# A minibinder against a flax cyclic phosphodiesterase

A lone tryptophan sits on a strand near the beginning of the target, a cyclic phosphodiesterase from Linum tenue, and the starting minibinder ran a strand of its own along that residue's backbone.

Target sequence: MDGAAAAADEKKKHAYSLWGVPPKDVTIRLKKLIDGLRSEFGGPEFQPHVTVVGAVHLTEQDALSRFNSACEGLKPYAAAVDRVAQRVLLLRPAAEVVEASSHCGGHFGYKRSTPYMPHLSLLYI

Starting binder, 67 residues: SKFQLAPMEPEEKDEKIQEMLVKGELEKEPLVDKDEILKEVNSILGSGGEIVIKLELPKKSFSKENQ

Predicted complex (target, then binder):
Amino acid sequence: MDGAAAAADEKKKHAYSLWGVPPKDVTIRLKKLIDGLRSEFGGPEFQPHVTVVGAVHLTEQDALSRFNSACEGLKPYAAAVDRVAQRVLLLRPAAEVVEASSHCGGHFGYKRSTPYMPHLSLLYI
Amino acid sequence: SKFQLAPMEPEEKDEKIQEMLVKGELEKEPLVDKDEILKEVNSILGSGGEIVIKLELPKKSFSKENQ
């Protein structure tokens, strides 16, 4: 009984996304800005991030394997802030930024149907 | 009633935001003070205004970065 439940959990699929995150010192300062906006406008608490690959449904083992593969040959990269669009920082979709997302998407079996619009949300609602 | 009585998960919200950005919808209704926010962001990021990106895979449930 317990072994069958563990095997079922091992094969269970979850929704995974791949996030780009800033270094810790930048993340802490961005989080303070985000929390200030949440105090003013409401909404849920969240951590600063840039979605690189949208949601895919994989087992944990498969997601980790694909994550490790996608990270081979990739280094931290820079994304310039273009402007504020309502409640997000819209980032410039420079070739390196778009190519990193495409590279990772390939490893996850993820393909966008629309042009990638990299962004970091400051407020949800 | 509204479609979303409970808050959406961050991944669902980011996908919706992606769609709105492609359609130009977020540019039409300002909410935050764009100039003030951009000034604060540039102070955080320094000259150049670039965010350095490191890849992470959220634990077990997607989009969570609590740990």

All structures and binding effects here were predicted by a model, and none was measured experimentally.

The binder's long second strand paired with target Trp19 and Val21 on one side and target Tyr77 and Ala79 on the other. Its first helix lay against target Val88, Met117, His119 and Tyr124, a connecting loop crossed target Gln86, and its second helix covered target Leu37 and Val84. Each mutant was made from the template, meaning the best design so far. Residues are the binder's unless assigned to the target.

## 1. Positions 3, 51 and 53

With isoleucine in place of Phe3, valine in place of Ile51 and leucine in place of Ile53, predicted binding outperformed the starting design's. On the long strand, Val51 traded packing against target Val81 for Ala79 and Leu91, while Leu53 kept the old contacts and added target Val21. Position 3 made no lasting contact either way, so a better strand fit is the likelier explanation. This mutant became the template.

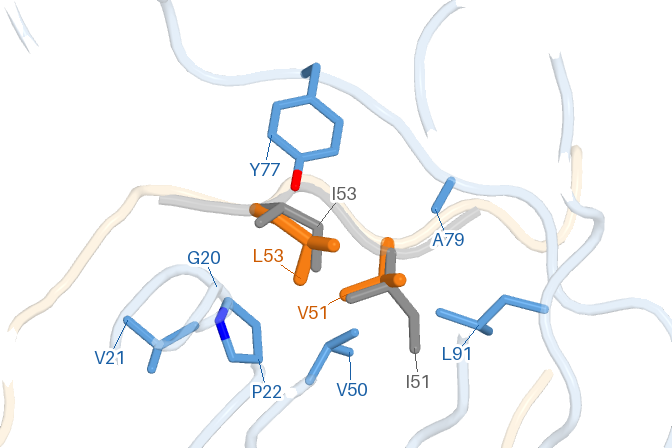
Leucine in place of Ile53 and valine in place of Ile51 near target Val21, Ala79 and Leu91, with old side chains gray, new ones orange and target residues blue. In every panel, a dashed line is a polar contact in that particular model; a bond that most other predictions lack is treated as absent in the text.

## 2. Positions 17, 21 and 38

With leucine in place of Ile17, phenylalanine in place of Leu21 and glycine in place of Leu38, the modelled grip loosened sharply. The binder shifted, position 17 losing target His119 and Tyr124, and position 21 losing target Val88 and His119. Gly38 scarcely reached target Val84, and glycine may also have destabilized the second helix.

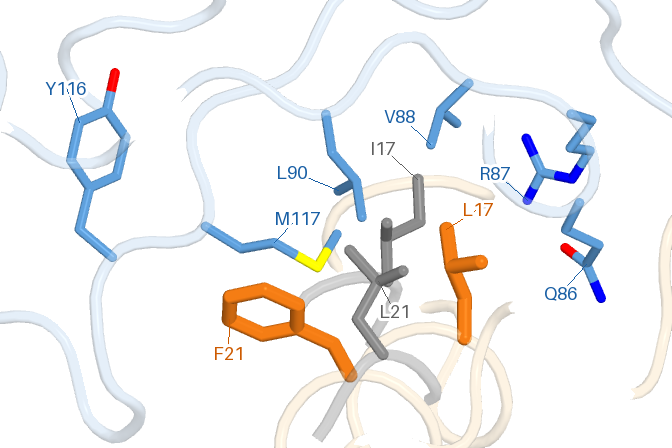
Leucine in place of Ile17 and phenylalanine in place of Leu21 near target Val88, Leu90 and Met117, with the old binder superposed on the new pose.

## 3. Positions 32, 53 and 60

As for isoleucine in place of each of Val32, Leu53 and Lys60, the mutant was predicted to bind worse. Position 32 still met target Leu37, but position 53 switched backbone partners from target Tyr77 to Ala79, and position 60 moved from target Tyr16 to Phe67. Val51 lost its packing against target Pro22 and Ala79. The strand seems to have slipped out of register.

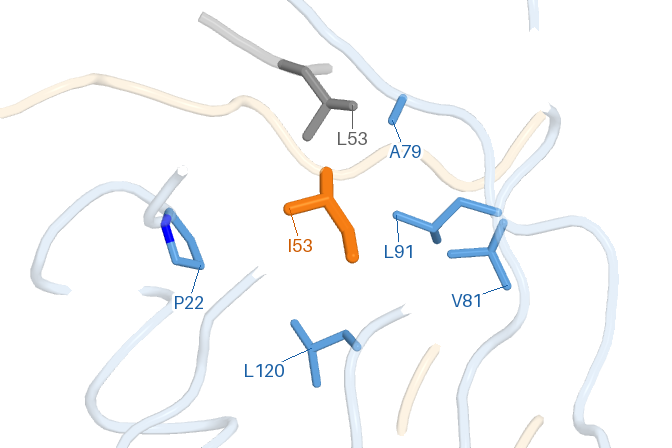
Isoleucine in place of Leu53 near target Pro22, Ala79 and Val81, with the old binder superposed on the new pose.

## 4. Positions 26, 54 and 56

The mutant with threonine in place of Leu26, methionine in place of Lys54 and tryptophan in place of Glu56 underperformed the template in computed binding. Met54 added target Pro23, and Trp56 leaned on target Trp19. In the loop, however, the smaller, polar Thr26 gave up target Ala85 and Val88, and Glu29 lost its hydrogen bond to target Gln86. Those losses may have outweighed the strand's gains.

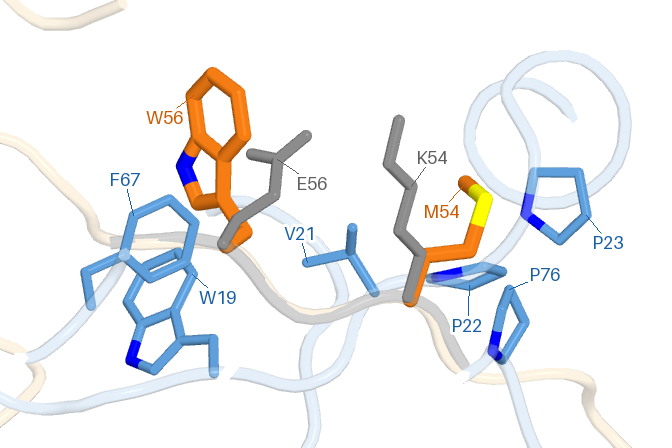
Methionine in place of Lys54 and tryptophan in place of Glu56 near target Trp19, Val21 and Pro23.

## 5. Positions 17, 22 and 53

With alanine in place of both Ile17 and Val22, and isoleucine in place of Leu53, the predicted grip became much looser. Ala17 kept target His119 but lost Val88 and Tyr124, and Ala22 only grazed target Met117. Ile53 held the register but let go of target Val21. Thinner packing along both helix and strand probably contributed.

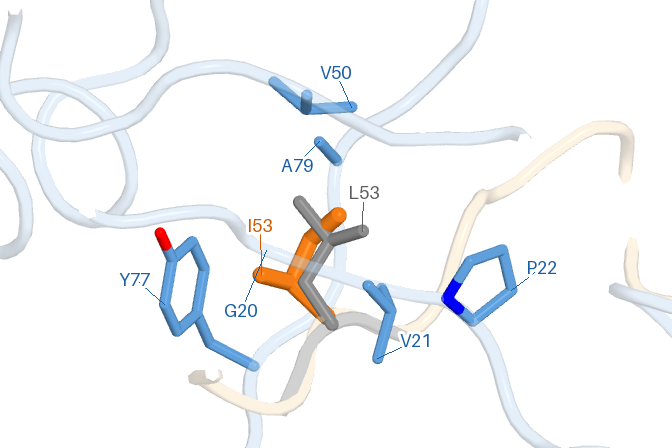
Isoleucine in place of Leu53 near target Gly20, Val50 and Tyr77.

## 6. Positions 27, 31 and 51

Given aspartate in place of Glu27, isoleucine in place of Leu31 and alanine in place of Val51, the binder ended up with weaker predicted binding. Both loop swaps kept their partners, including the salt bridge to target Arg83. The pose moved, though, and Ala51 left target Pro22, Ala79 and Leu91 to pair with target Val81. A methyl group may be too small to anchor that end of the strand.

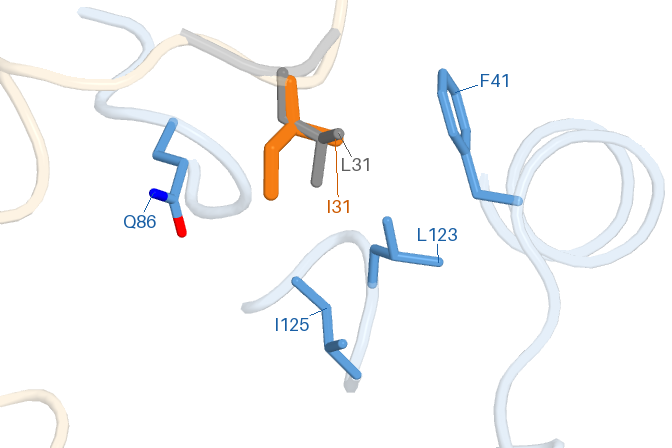
Isoleucine in place of Leu31 near target Phe41 and Gln86.

## 7. Positions 11, 34 and 53

With lysine in place of Glu11, leucine in place of Lys34 and isoleucine in place of Leu53, modelled binding fell far below the template's. Lys11 still touched target Ala55 and Leu34 target Val84, while Ile53 again lost target Val21. Elsewhere, Gln18 lost hydrogen bonds to target Thr114 and Pro115. The small changes at the swapped sites do not readily explain so large a drop.

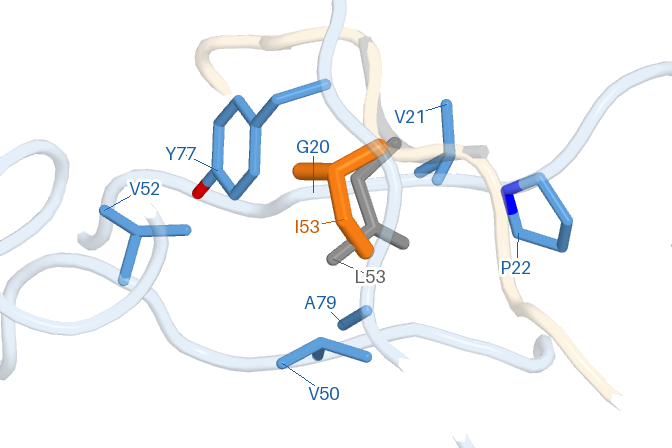
Isoleucine in place of Leu53 near target Val21, Val50 and Tyr77.

## 8. Positions 58 and 60

With glutamine in place of Pro58 and leucine in place of Lys60, the predicted grip tightened. Gln58 gained a backbone hydrogen bond to target Ser17. Leu60 made another to target Ala15 and settled among target Ala15, Tyr16, Ser17 and Ala55, where lysine had met only the tyrosine. Ile3 also came to rest on target Tyr16, Glu60 and Leu64. Proline has no amide hydrogen to donate, so removing it plausibly extended the pairing, though neither swap was tested alone. This mutant became the template.

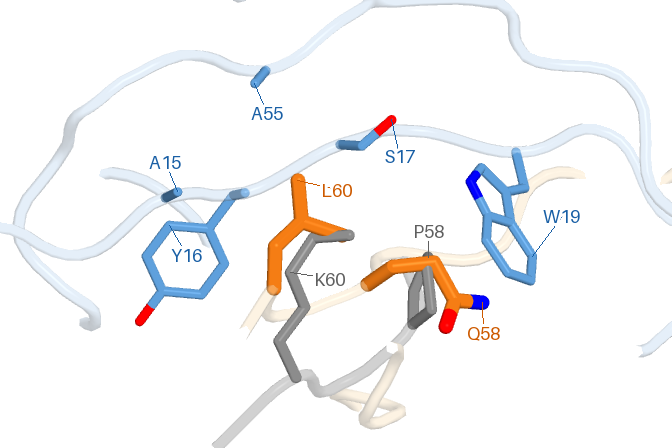
Leucine in place of Lys60 and glutamine in place of Pro58 near target Ala15, Tyr16, Ser17 and Trp19.

## 9. Positions 10, 31 and 56

As for isoleucine in place of both Pro10 and Leu31, with alanine in place of Glu56, the mutant was predicted to bind better. Proline had touched only target Tyr124, whereas Ile10 also reached target Pro44 and Phe46. Positions 31 and 56 kept their partners, and Glu11 lost hydrogen bonds to target Ser17 and Trp19. The added nonpolar packing is a plausible cause, but any of the swaps could have helped. All three entered the template.

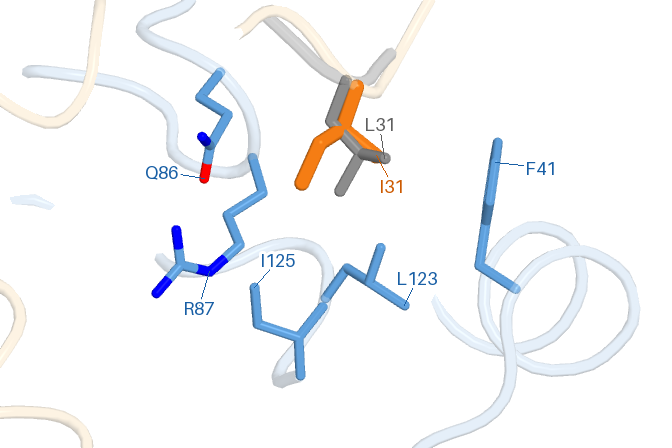
Isoleucine in place of Leu31 near target Phe41, Gln86 and Ile125.

## 10. Positions 21, 57 and 60

The mutant with asparagine in place of Leu21, phenylalanine in place of Leu57 and isoleucine in place of Leu60 greatly underperformed the template in predicted binding. Asn21 lost target Val88, Leu90 and His119, as one might expect of a polar amide on a largely greasy patch. On the strand, Phe57 lost target Phe108 and Ile60 lost target Ser17, so the damage may have been shared.

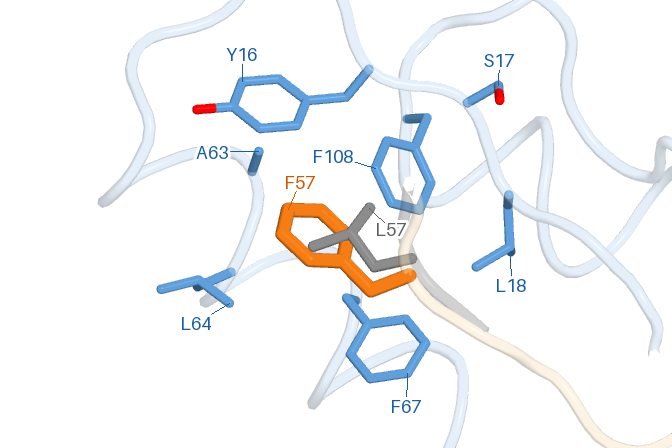
Phenylalanine in place of Leu57 near target Tyr16, Phe67 and Phe108.

## 11. Positions 40, 50 and 59

With lysine in place of Glu40, aspartate in place of Glu50 and leucine in place of Lys59, the computed grip neither tightened nor loosened. Position 40 hardly met the target either way, Asp50 lost target Ala80, and Leu59 forfeited the salt bridge to target Glu60 while staying against target His14 and Tyr16. That bridge appeared dispensable. The template was kept.

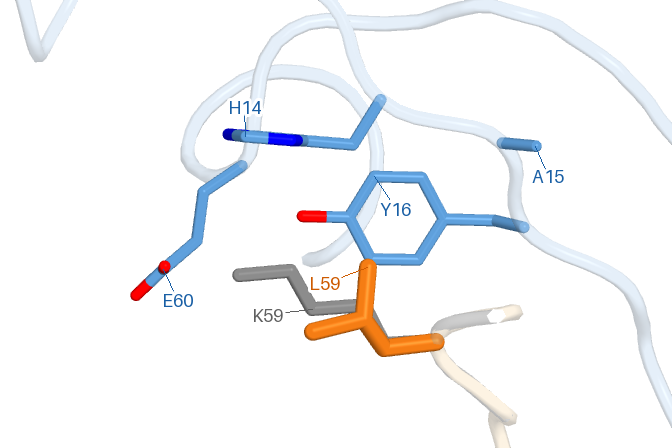
Leucine in place of Lys59 near target His14, Tyr16 and Glu60.

## 12. Positions 17, 21 and 58

Given methionine in place of Ile17, tyrosine in place of Leu21 and leucine in place of Gln58, the binder ended up with poorer modelled binding. Leu58 preserved the backbone bond to target Ser17. Met17 exchanged target His119 for Arg87, and Tyr21 lost target Val88 and His119, just as phenylalanine had. An aromatic ring seems to fit this patch less well than leucine.

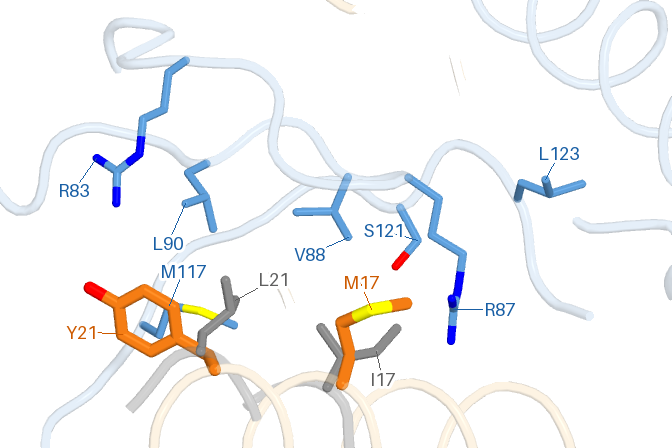
Methionine in place of Ile17 and tyrosine in place of Leu21 near target Arg87, Val88, Leu90 and Met117.

## 13. Positions 14, 17 and 53

With arginine in place of both Asp14 and Ile17, and glutamine in place of Leu53, predicted binding trailed the template's by a wide margin. The pose changed, and Arg14 lacked aspartate's hydrogen bonds to target His49, Thr51 and Tyr124. Arg17 replaced nonpolar packing with a positive charge near target Arg87, presumably a repulsive one. Gln53 left the pocket lined by target Val50 and Tyr77. Each swap could have hurt.

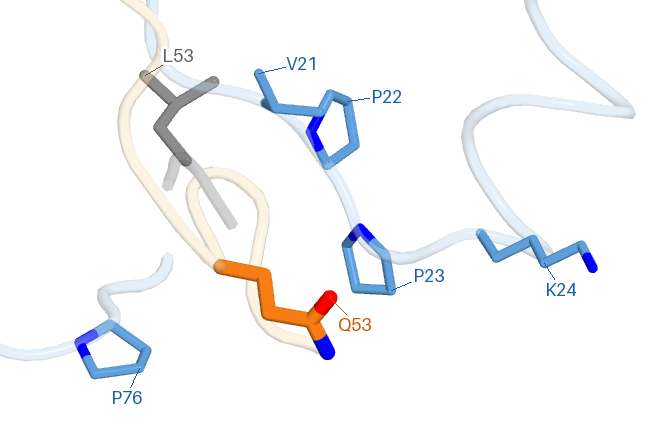
Glutamine in place of Leu53 near target Val21 and Pro23, with the old binder superposed on the new pose.

## 14. Positions 58 and 60

With glutamate in place of Gln58 and isoleucine in place of Leu60, the modelled grip loosened. Both residues kept their backbone bonds and packing partners, so their own contacts do not explain it. Between them, Lys59 lost its salt bridge to target Glu60, but mutant 11 had lost that too without evident cost.

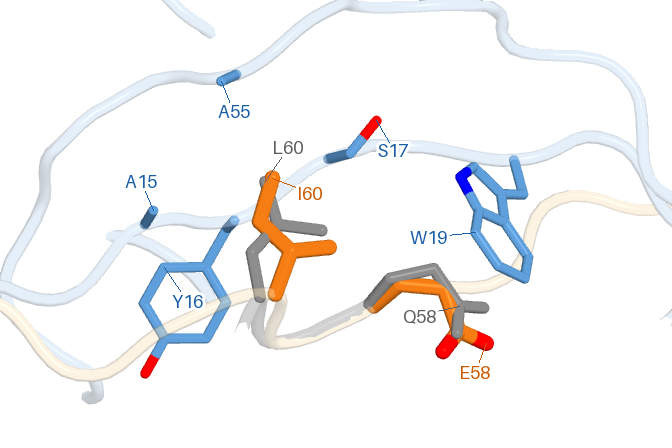
Isoleucine in place of Leu60 and glutamate in place of Gln58 near target Ala15, Ser17 and Trp19.

## 15. Positions 15 and 55

As for glutamine in place of Glu15 and tryptophan in place of Leu55, the mutant was predicted to bind less well. Position 15 only brushed target Tyr110 in either form. Trp55 reached target Gly20, Tyr77 and Ala100 but abandoned target Leu18 and Cys104, suggesting that the bulky indole could not sit where leucine had.

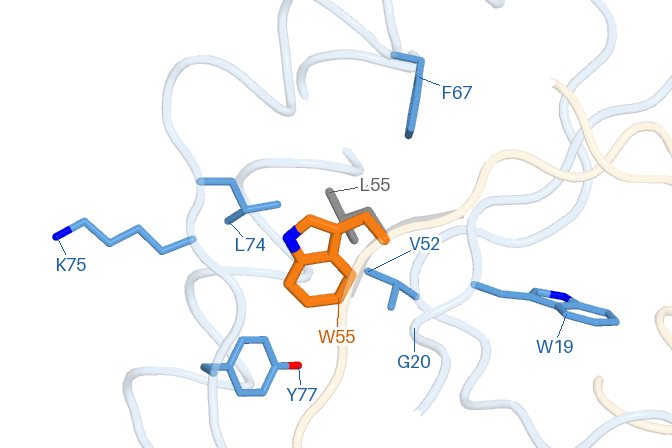
Tryptophan in place of Leu55 near target Gly20, Val52, Leu74 and Tyr77.

## 16. Positions 26 and 51

The mutant with lysine in place of Leu26 and tryptophan in place of Val51 fell far short of the template in computed binding. Lys26 let go of target Gln86 and Val88 and found no stable replacement. Trp51 gained neighbours, including target Leu30, Leu89 and Leu120, yet the distant Ile3 came off the target. Lost loop packing, crowding by the indole, or both may have been responsible.

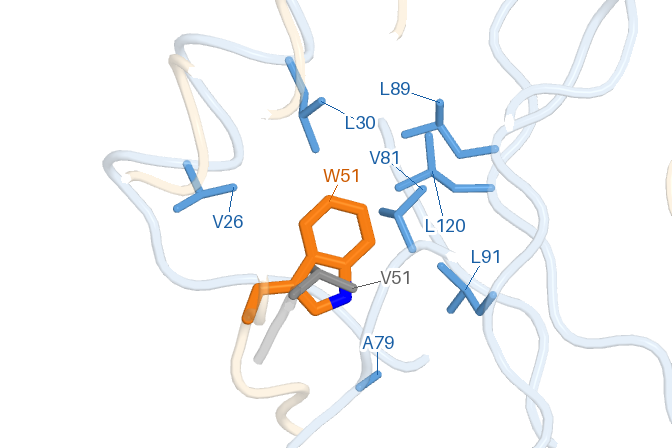
Tryptophan in place of Val51 near target Leu30, Val81, Leu89 and Leu120.

## 17. Positions 29, 50 and 54

With serine in place of Glu29, arginine in place of Glu50 and glutamine in place of Lys54, the predicted grip was about the same. Ser29 and Gln54 kept their hydrogen bonds to target Gln86 and Val21, respectively, probably because these came from the binder's backbone. Arg50 lost target Ala78 and Ala79 but retained Ala80. The template stayed as it was.

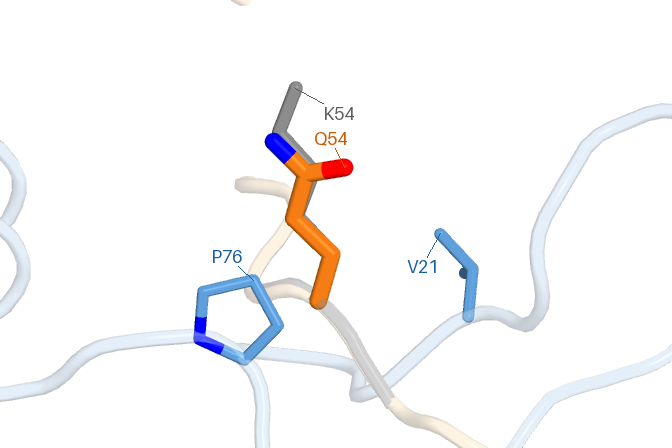
Glutamine in place of Lys54 near target Val21 and Pro76.

## What this target wants

The best design was mutant 9, which also carried the swaps of mutants 1 and 8. It was predicted to bind far better than the start, with a confidently modelled interface.

Final sequence: SKIQLAPMEIEEKDEKIQEMLVKGELEKEPIVDKDEILKEVNSILGSGGEVVLKLALQKLSFSKENQ

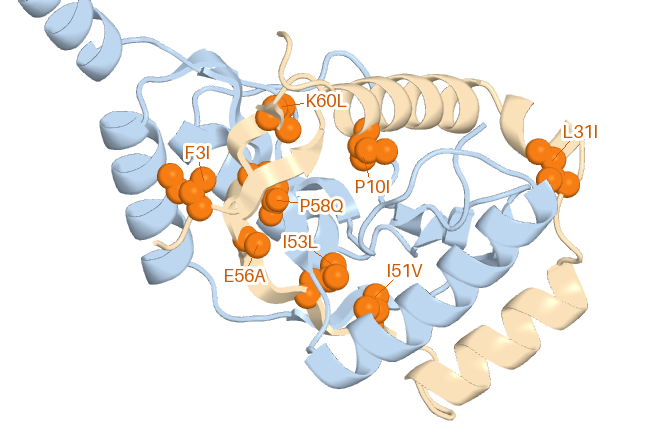
The whole final complex, with the target pale blue, the binder pale orange and side chains that differ from the start shown as orange spheres.

The predictions favor a long strand paired with the target's backbone from Gly49 through Leu60, with no proline at 58. Medium aliphatic side chains suit its pockets: Val51 against target Pro22 and Leu91, Leu53 against target Val50 and Tyr77, Leu55 against target Leu18 and Cys104, Leu57 against target Phe67 and Phe108, and Leu60 against target Tyr16 and Ala55.

On the first helix, they favor Ile10, Ile17 and Leu21 covering target Phe46, Tyr124, Val88 and His119, with Asp14 and Gln18 supplying hydrogen bonds. The loop appears to need nonpolar packing from Leu26, whereas positions 29, 40, 50, 54 and 59 tolerated changes of charge.

Because swaps always came in groups, these preferences are inferences. The predictions argue against aromatics at 21, 51, 55 and 57, alanine at 17 and 51, arginine at 14 and 17, polar side chains at 21, 26 and 53, and even isoleucine in place of Leu53 or Leu60.